# Substitutions in a nanobody against enamine/imine deaminase

The target is a bacterial enamine/imine deaminase: MKIINTVNAPKAIGPYTQAILVNNTLYVSGQLPVELESGTKLDDVYAATLKCLSYILEIVSAAGMTKTNIVKCNVYLKDLDDFAIMNKAYGEFFSDHKPARVAIEVSKLPKDVVVEIDCIAAI

The starting nanobody, numbered sequentially along its chain: QVQLQESGGGLVQPGGSLRLSCAASGSGVGNYAFGWYRQPPGKQREWVATITRKRRTYYADSVKGRFAISRDNAKNTVYLQMNDLKPEDTAVYYCNAENMLSKSWGQGTQVTVSS

The predicted pose of the binder on its target:
């Protein structure tokens, strides 16, 4: 297995990695909608969703994969009432590509962010 | 599933205003988020605004400060107030209803901004 890191996504600041590659399958850690330099969180669900997905794509690309290799996304929302706006940003990001997906509301997210997204990518 | 019917489109001069309406019918209308999209001539459909069940509103950058989305759950109607209209706002405007299980579209209403 191979540990994947990129400076173009938030550093892992705990007992985890940005991603692990095993048998042509990439497991990507949850991405938070925070600015890379300042750490300032984005509270607009539309912009936050795009930020999470952009970090996922940076990590996926660092593993030599592309957007179409993303096969599953797990979307964690602070408030499921924001599903439609998350779904819009998500759909614009992926365009014609449609990963498998879970979208749920959770009781609390790190830094009290409005959304967190992880993914699985494969060749 | 919900059925959606848009109205209120028309011809308006630059700087003018229009109010679009979207009448929703069917079961569970109150459980949907509603949005407006538009398709300018020769271009792909683009998002304009969304209002959630809890009435949180979101807008595309191109319309912020000029457009306002609202909903009247007693009348099962969603509105788009369009102020300070510009020629680039010319499009067919579509109402949309969405929850986790379904997405529905109206037939569209034409808005033309021309002098």
């Amino acid at each position: 297995m191979k540990i994947i890191n990129t400076v173009n996504a938030p550093k892992a600041i705990g007992p985890y990695t940005q991603a692990i590659l095993v048998n042509n399958t990439l497991y990507v850690s949850g991405q938070l909608p925070v600015e890379l330099e300042s750490g300032t969180k984005l509270d607009d669900v539309y912009a936050a969703t795009l930020k999470c997905l952009s970090y996922i794509l940076e990590i996926v690309s660092a593993a030599g994969m592309t957007k179409t290799n993303i096969v599953k996304c797990n979307v964690y929302l602070k408030d499921l009432d924001d599903f439609a706006i998350m779904n819009k940003a998500y759909g614009e990001f992926f365009s014609d590509h449609k990963p498998a997906r879970v979208a749920i509301e959770v009781s609390k997210l790190p830094k009290d962010v409005v959304v967190e997204i992880d993914c699985i990518a494969a060749i | 599933q919900v059925q959606l019917q848009e109205s209120g489109g028309g011809l308006v001069q630059p700087g003018g205003s229009l109010r679009l309406s979207c009448a929703a019918s069917g079961s569970g209308v109150g459980n949907y988020a509603f949005g407006w999209y538009r398709q300018p001539p020769g271009k792909q459909r683009e998002w304009v605004a969304t209002i959630t069940r809890k009435r949180r509103t979101y807008y595309a950058d191109s319309v912020k400060g000029r457009f306002a989305i609202s909903r009247d759950n007693a009348k099962n109607t969603v509105y788009l107030q369009m102020n300070d209209l510009k020629p680039e706002d010319t499009a067919v405007y579509y109402c949309n209803a969405e929850n986790m299980l379904s997405k529905s579209w109206g037939q569209g209403t034409q808005v033309t901004v021309s002098s």

All structures and binding effects here are computed predictions, not experimental measurements.

## Round 1

Q: Tell me what R56S and E98H together do to the nanobody's predicted affinity.

A: They lower it sharply. In the starting binder, R56 in CDR2 forms salt bridges with target D79, D81 and D82, while E98 in CDR3 rests against target A84 and hydrogen-bonds to N87. The variant cannot be placed reliably on the target. Losing the salt bridges is a plausible cause, but either substitution could contribute.

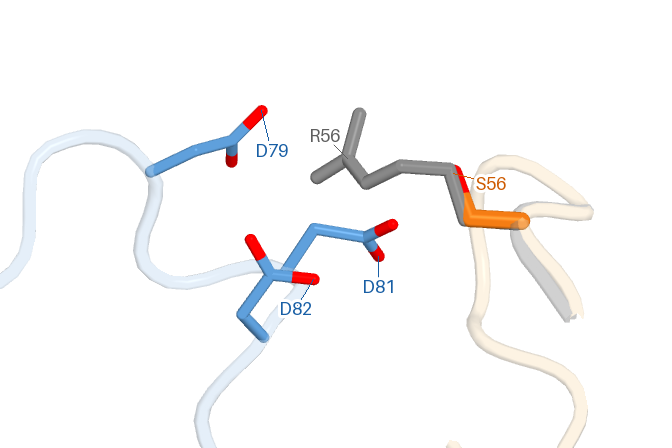
R56S laid onto the earlier pose, with the old side chain gray, the new one orange, and target D79, D81 and D82 blue. These views use one predicted model apiece and draw its polar contacts as dashes; the text counts only contacts that most of the models share.

## Round 2

Q: Suppose T57I were present. Would we expect a poorer binder?

A: No, one about as good as before. Neither threonine nor isoleucine at this CDR2 position keeps a steady contact with the target, which probably explains the indifference. The starting design remains the current lead.

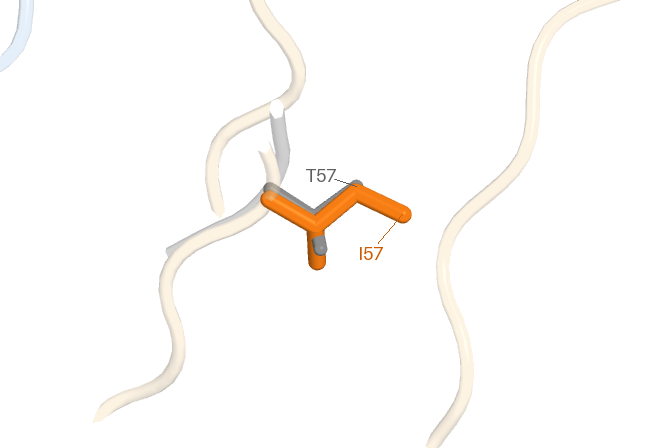
T57I, with no target residue close enough to be drawn.

## Round 3

Q: Does Y58D raise, lower or preserve predicted binding?

A: It lowers it greatly. The binder's Y58, in CDR2, lies against target V45 and I85 and hydrogen-bonds to D82. With aspartate, no dependable pose emerges. A carboxylate probably suits neither those nonpolar side chains nor the negative charge of D82.

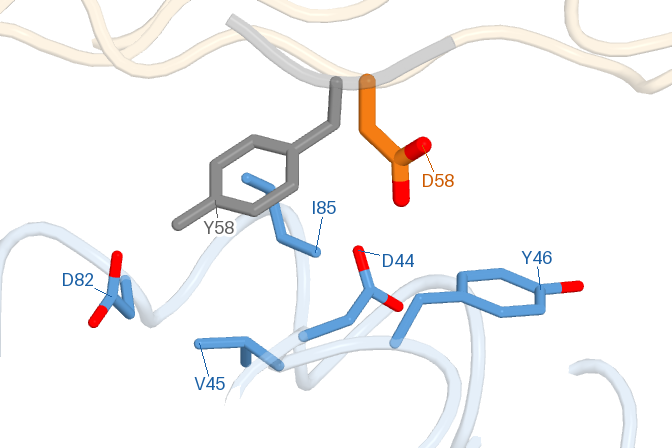
Y58D with target D44, V45, Y46, D82 and I85.

## Round 4

Q: Could you tell me whether R53A tends to improve or spoil modelled binding?

A: It improves it, and the variant becomes the current lead. CDR2 position 53 gives up its salt bridge with target D81 but keeps its backbone hydrogen bond to that residue, and the binder's R56 now packs against D81 too. The arginine at 53 seems dispensable, perhaps because its neighbours already supply positive charge.

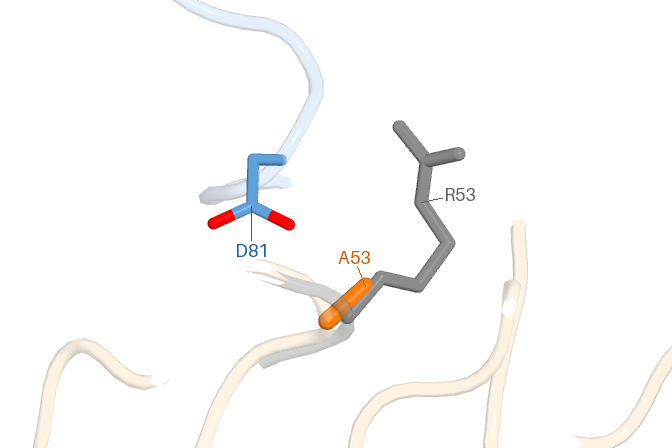
R53A with target D81.

## Round 5

Q: What's the verdict on K54H combined with Y58F?

A: Unfavourable, with weaker predicted binding. At CDR2 position 54, histidine keeps the packing and backbone hydrogen bond with target D81 but loses lysine's salt bridge and packing with D79. At binder position 58, phenylalanine still meets target I85 but loses the hydrogen bond to D82 and the contact that tyrosine makes with D44 in the current lead. We cannot divide the cost between the substitutions.

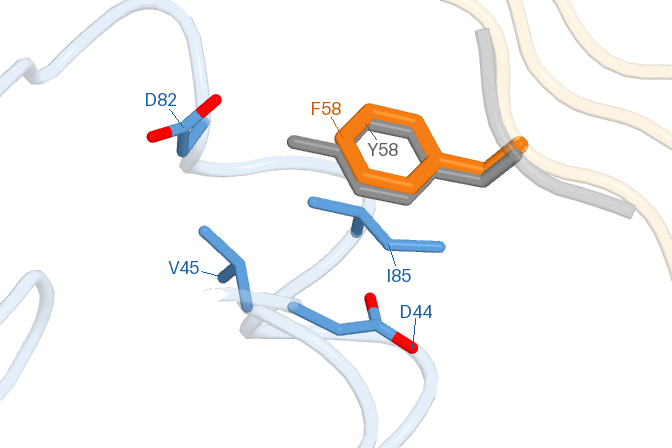
Y58F with target D44, V45, D82 and I85.

## Round 6

Q: Tell me what A33G does to computed affinity.

A: It lowers it by a wide margin. The binder's A33, in CDR1, only grazes target A84, and glycine makes no lasting contact. So small a loss does not explain so large a drop. Glycine might loosen the backbone or leave a gap in the nanobody's own packing.

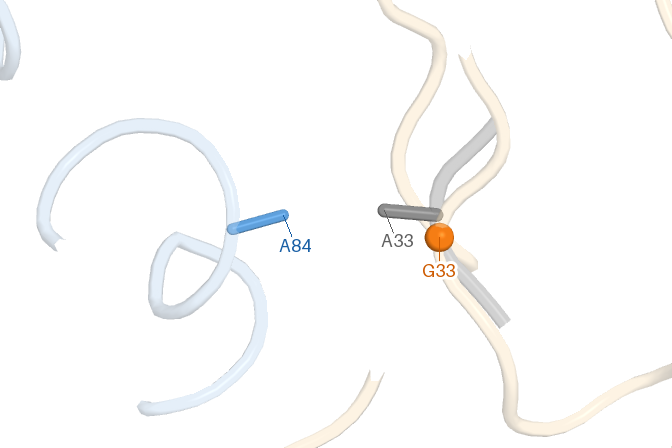
A33G with target A84.

## Round 7

Q: Suppose Y58A were present. Would the modelled binder be poorer?

A: No, better, and Y58A joins R53A in the current lead. Tyrosine contacts target D44 and I85 and hydrogen-bonds to D82, whereas alanine sits against Y46 and I85.

Elsewhere, the binder's framework Y37 gains a hydrogen bond to target K88, its T52 meets target I85, and its R56 packs against target D82. In exchange, framework W47 loses target I85, and binder E98 loses target A84 and N87. A small, uncharged side chain may let the surfaces settle into a better fit.

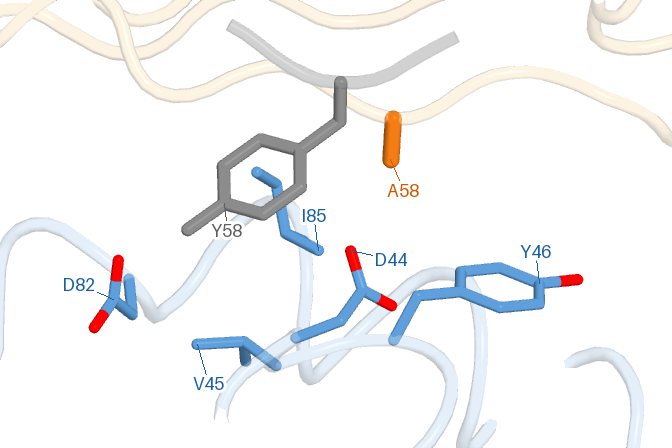
Y58A with target D44, V45, Y46, D82 and I85.

## Round 8

Q: On this new lead, does T57I raise, lower or preserve predicted binding?

A: It roughly preserves it, and is not kept. Both side chains merely brush target I85, so the extra nonpolar surface seems to find little use. The binder's R56 loses its packing against target D81 at no evident cost.

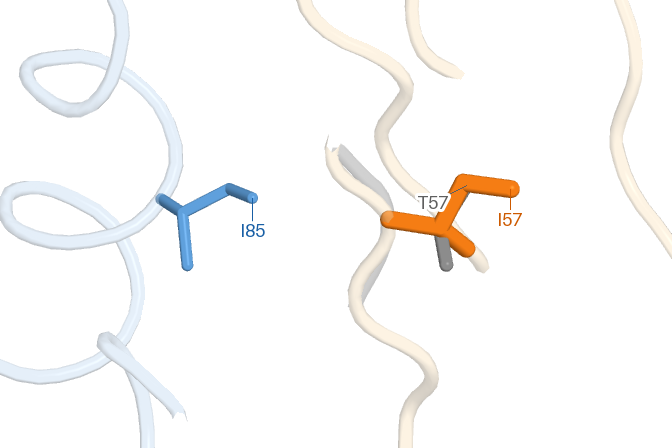
T57I with target I85.

## Round 9

Q: Would you say that T52Y tends to improve or spoil predicted binding?

A: It spoils it badly. The binder's T52, in CDR2, hydrogen-bonds to target D81 and nestles against D81 and I85. With tyrosine, the complex has no convincing arrangement. The likely reason is that the ring is too large for the space beside the target's helix.

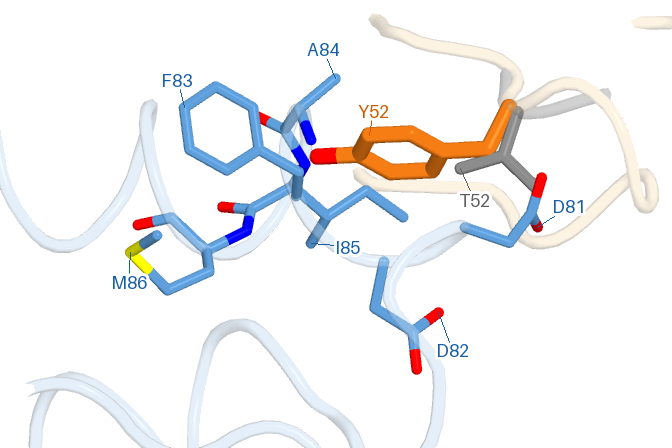
T52Y laid onto the earlier pose, with target D81 through M86.

## Round 10

Q: What's the verdict on R56Y?

A: Unfavourable, with far weaker computed binding. Tyrosine still lies against target D81 and D82 and hydrogen-bonds to D79, but arginine's salt bridges to these aspartates vanish. Binder E98 regains contact with target A84, without rescuing the variant. This acidic patch appears to need a positive charge, which packing and a hydroxyl cannot replace.

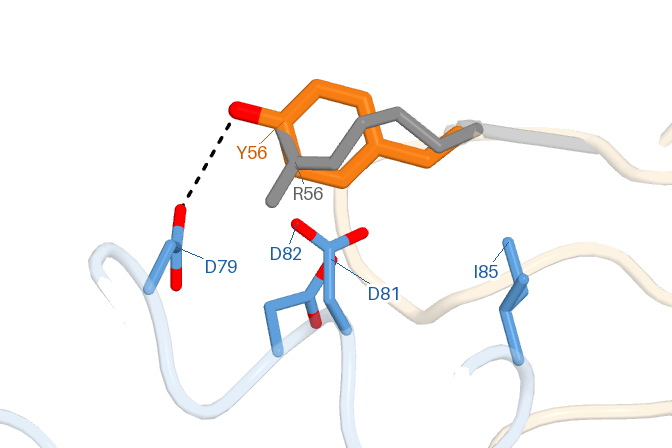
R56Y with target D79, D81, D82 and I85.

## Round 11

Q: Tell me what E98L does to predicted affinity.

A: It lowers it. In the current lead, the binder's E98 forms a salt bridge with target K88, while leucine finds no stable partner. Charge pairing seems to matter here too, this time with the target supplying the positive side.

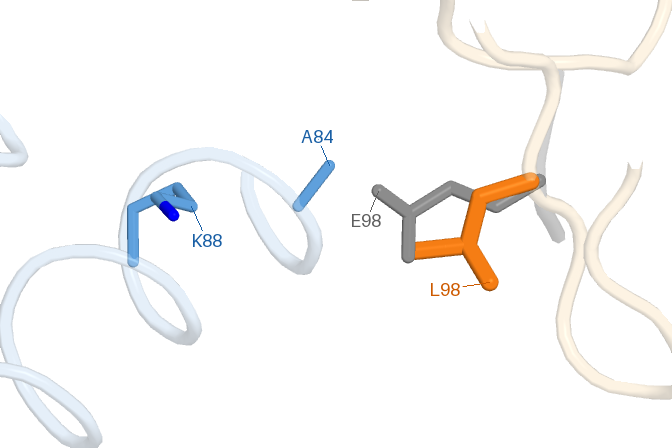
E98L with target A84 and K88.

## Round 12

Q: Suppose T52Y and K54Q were both present. Would we expect a poorer binder?

A: Yes, a much poorer one, with no trustworthy pose. In the current lead, T52 fits against target D81 and I85, and K54 forms a salt bridge with target D79 that neutral glutamine cannot make. T52Y is already very damaging alone, so we learn little about K54Q.

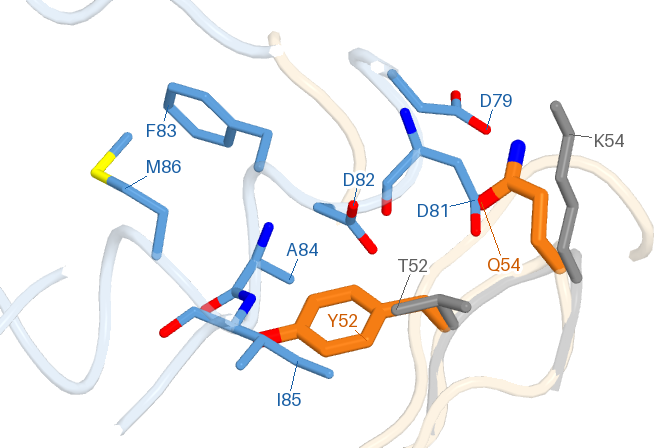
T52Y and K54Q laid onto the earlier pose, with target D79 and D81 through M86.

## Round 13

Q: Do F34L and K103E together raise, lower or preserve modelled binding?

A: They raise it, and both enter the current lead. Neither position 34 in CDR1 nor position 103 in CDR3 holds a steady target contact, before or after. The visible gain is that binder E98 again rests against target A84. The effect may be indirect, through loop shape or overall charge, and neither substitution can take the credit alone.

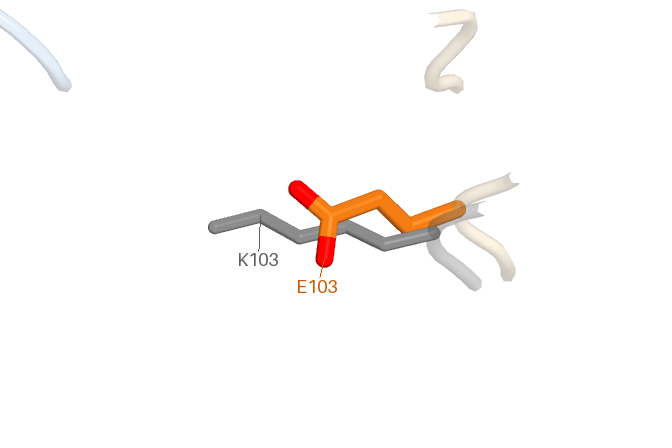
K103E, with no target residue close enough to be drawn.

## Round 14

Q: Could you tell me whether T52N with R56H tends to improve or spoil predicted binding?

A: The pair spoils it. The binder's N52 hydrogen-bonds to target D82 and the backbone of D81 but loses I85, while its H56 offers only a hydrogen bond to D82 in place of arginine's salt bridges. Binder A53 and K54 also lose their backbone hydrogen bonds to D81.

In return, K54 gains a salt bridge with D81, and binder T50 meets target I85. These gains apparently fall short of the losses, though the substitutions cannot be judged separately.

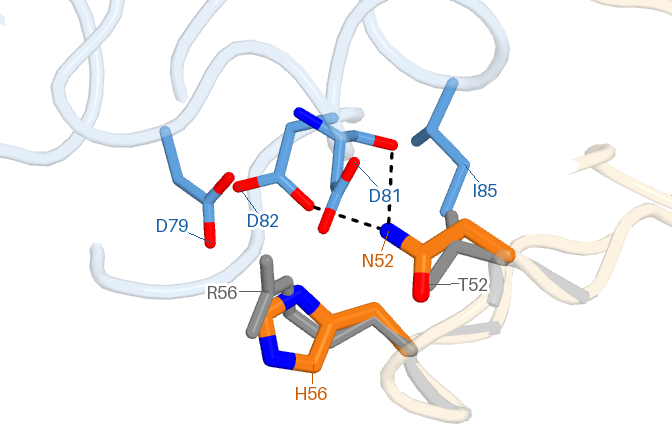
R56H and T52N with target D79, D81, D82 and I85.

## Round 15

Q: What's the verdict on T52V?

A: Neutral: predicted binding is about the same, and threonine stays. Valine has nearly the same shape and keeps the packing against target D81 and I85, but cannot make the hydrogen bond to D81. Set beside T52Y, this suggests that size and shape matter more here than the hydroxyl.

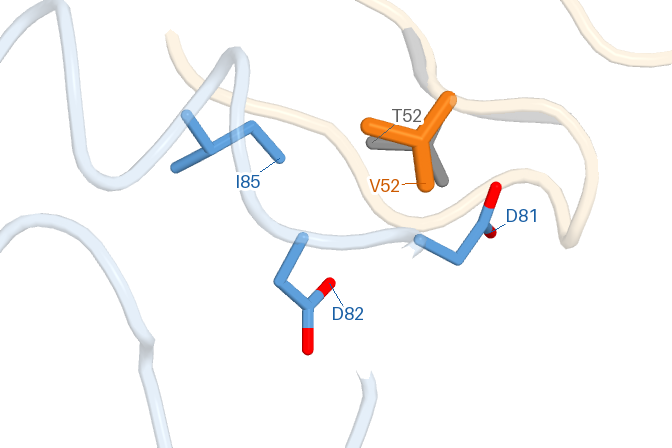
T52V with target D81, D82 and I85.

## Round 16

Q: Tell me what T57R does to expected affinity.

A: It leaves it essentially unchanged, and the current lead stands. Arginine, like threonine, only skims target I85, and it forms no salt bridge with the target. Adding positive charge seems to achieve little when it engages no acidic partner.

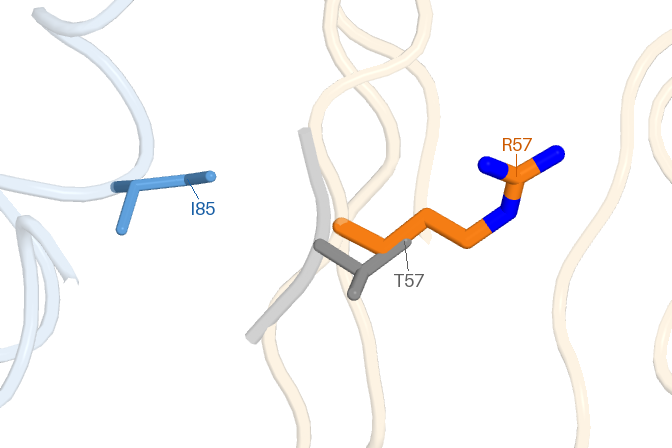
T57R with target I85.

## Round 17

Q: Suppose K54W were present. Would the modelled binder be poorer?

A: Yes, poorer. Tryptophan keeps the backbone hydrogen bond and packing with target D81 but loses lysine's salt bridge and packing with D79. The binder's R56 picks up packing against D79, which does not make up the difference. Histidine loses the same salt bridge in round 5, consistent with lysine's charge being useful here.

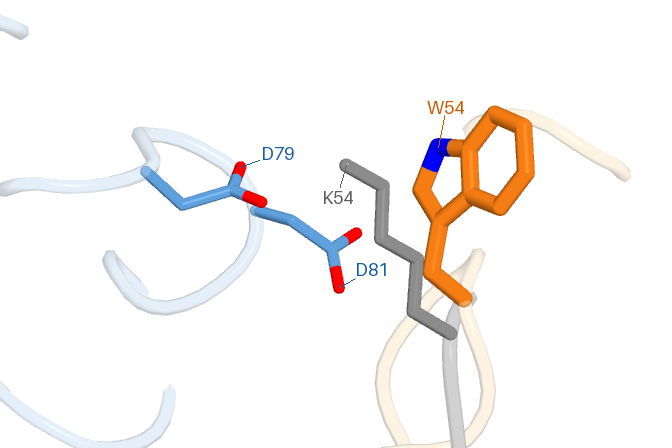
K54W with target D79 and D81.

## Round 18

Q: Does R56L raise, lower or preserve predicted binding?

A: It lowers it steeply. Leucine contacts target V45 and I85 instead of pairing with D79, D81 and D82, and binder A53 loses its backbone hydrogen bond to D81. As with tyrosine, an uncharged side chain seems a poor match for the aspartates, and arginine may also help hold the loop in place.

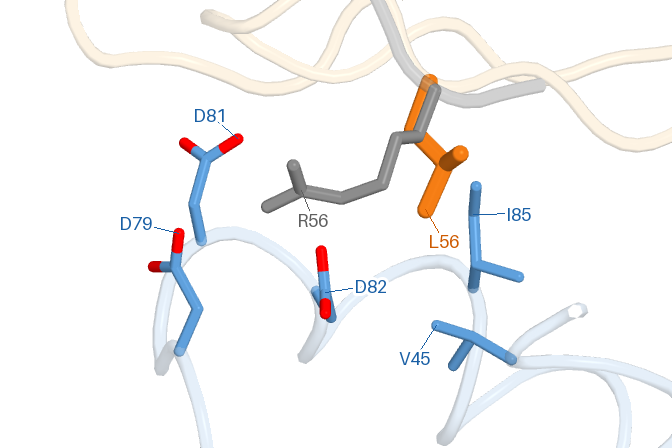
R56L with target V45, D79, D81, D82 and I85.

## What this target wants from a binder

The best design comes from round 13, carries F34L, R53A, Y58A and K103E, and is predicted to bind far better than the start, with a confidently modelled interface.

Its sequence: QVQLQESGGGLVQPGGSLRLSCAASGSGVGNYALGWYRQPPGKQREWVATITAKRRTAYADSVKGRFAISRDNAKNTVYLQMNDLKPEDTAVYYCNAENMLSESWGQGTQVTVSS

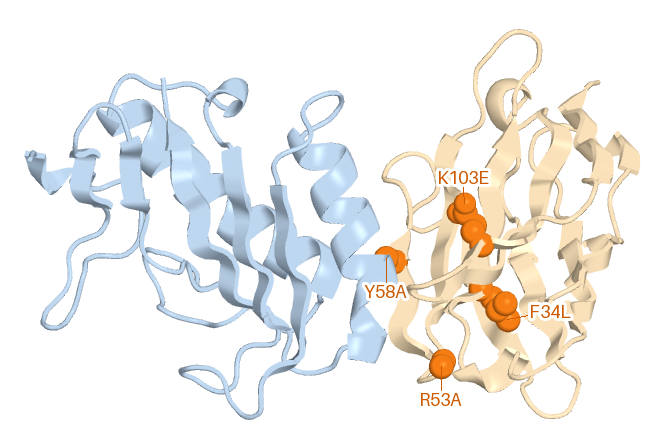
The whole final complex, with the target pale blue, the binder pale orange, and side chains that differ from the start as orange spheres.

Above all, the predictions favour positive charge placed against the target's acidic patch, formed by D79 in a loop and D81 and D82 in the adjoining helix. The binder's R56 spans this patch and its K54 pairs with D79, and every variant replacing either fares worse. The backbone at binder positions 53 and 54 hydrogen-bonds to D81, with alanine preferred to arginine at 53.

Beside target I85, the predictions favour compact, uncharged side chains: threonine or valine at binder position 52, and alanine at 58. Further along the helix, target K88 pairs with the binder's E98, where glutamate does better than leucine, and hydrogen-bonds to its Y37. Binder W47 lies against target Y46 and K88, and binder M100 against target L80 and F83, although no round tests Y37, W47 or M100.

The predictions argue against a bulky ring at binder position 52, aspartate at 58, glycine at 33, and removing the charge at 54, 56 or 98. Position 57 tolerates isoleucine or arginine without benefit, while F34L and K103E are favoured as a pair despite having no steady contact with the target.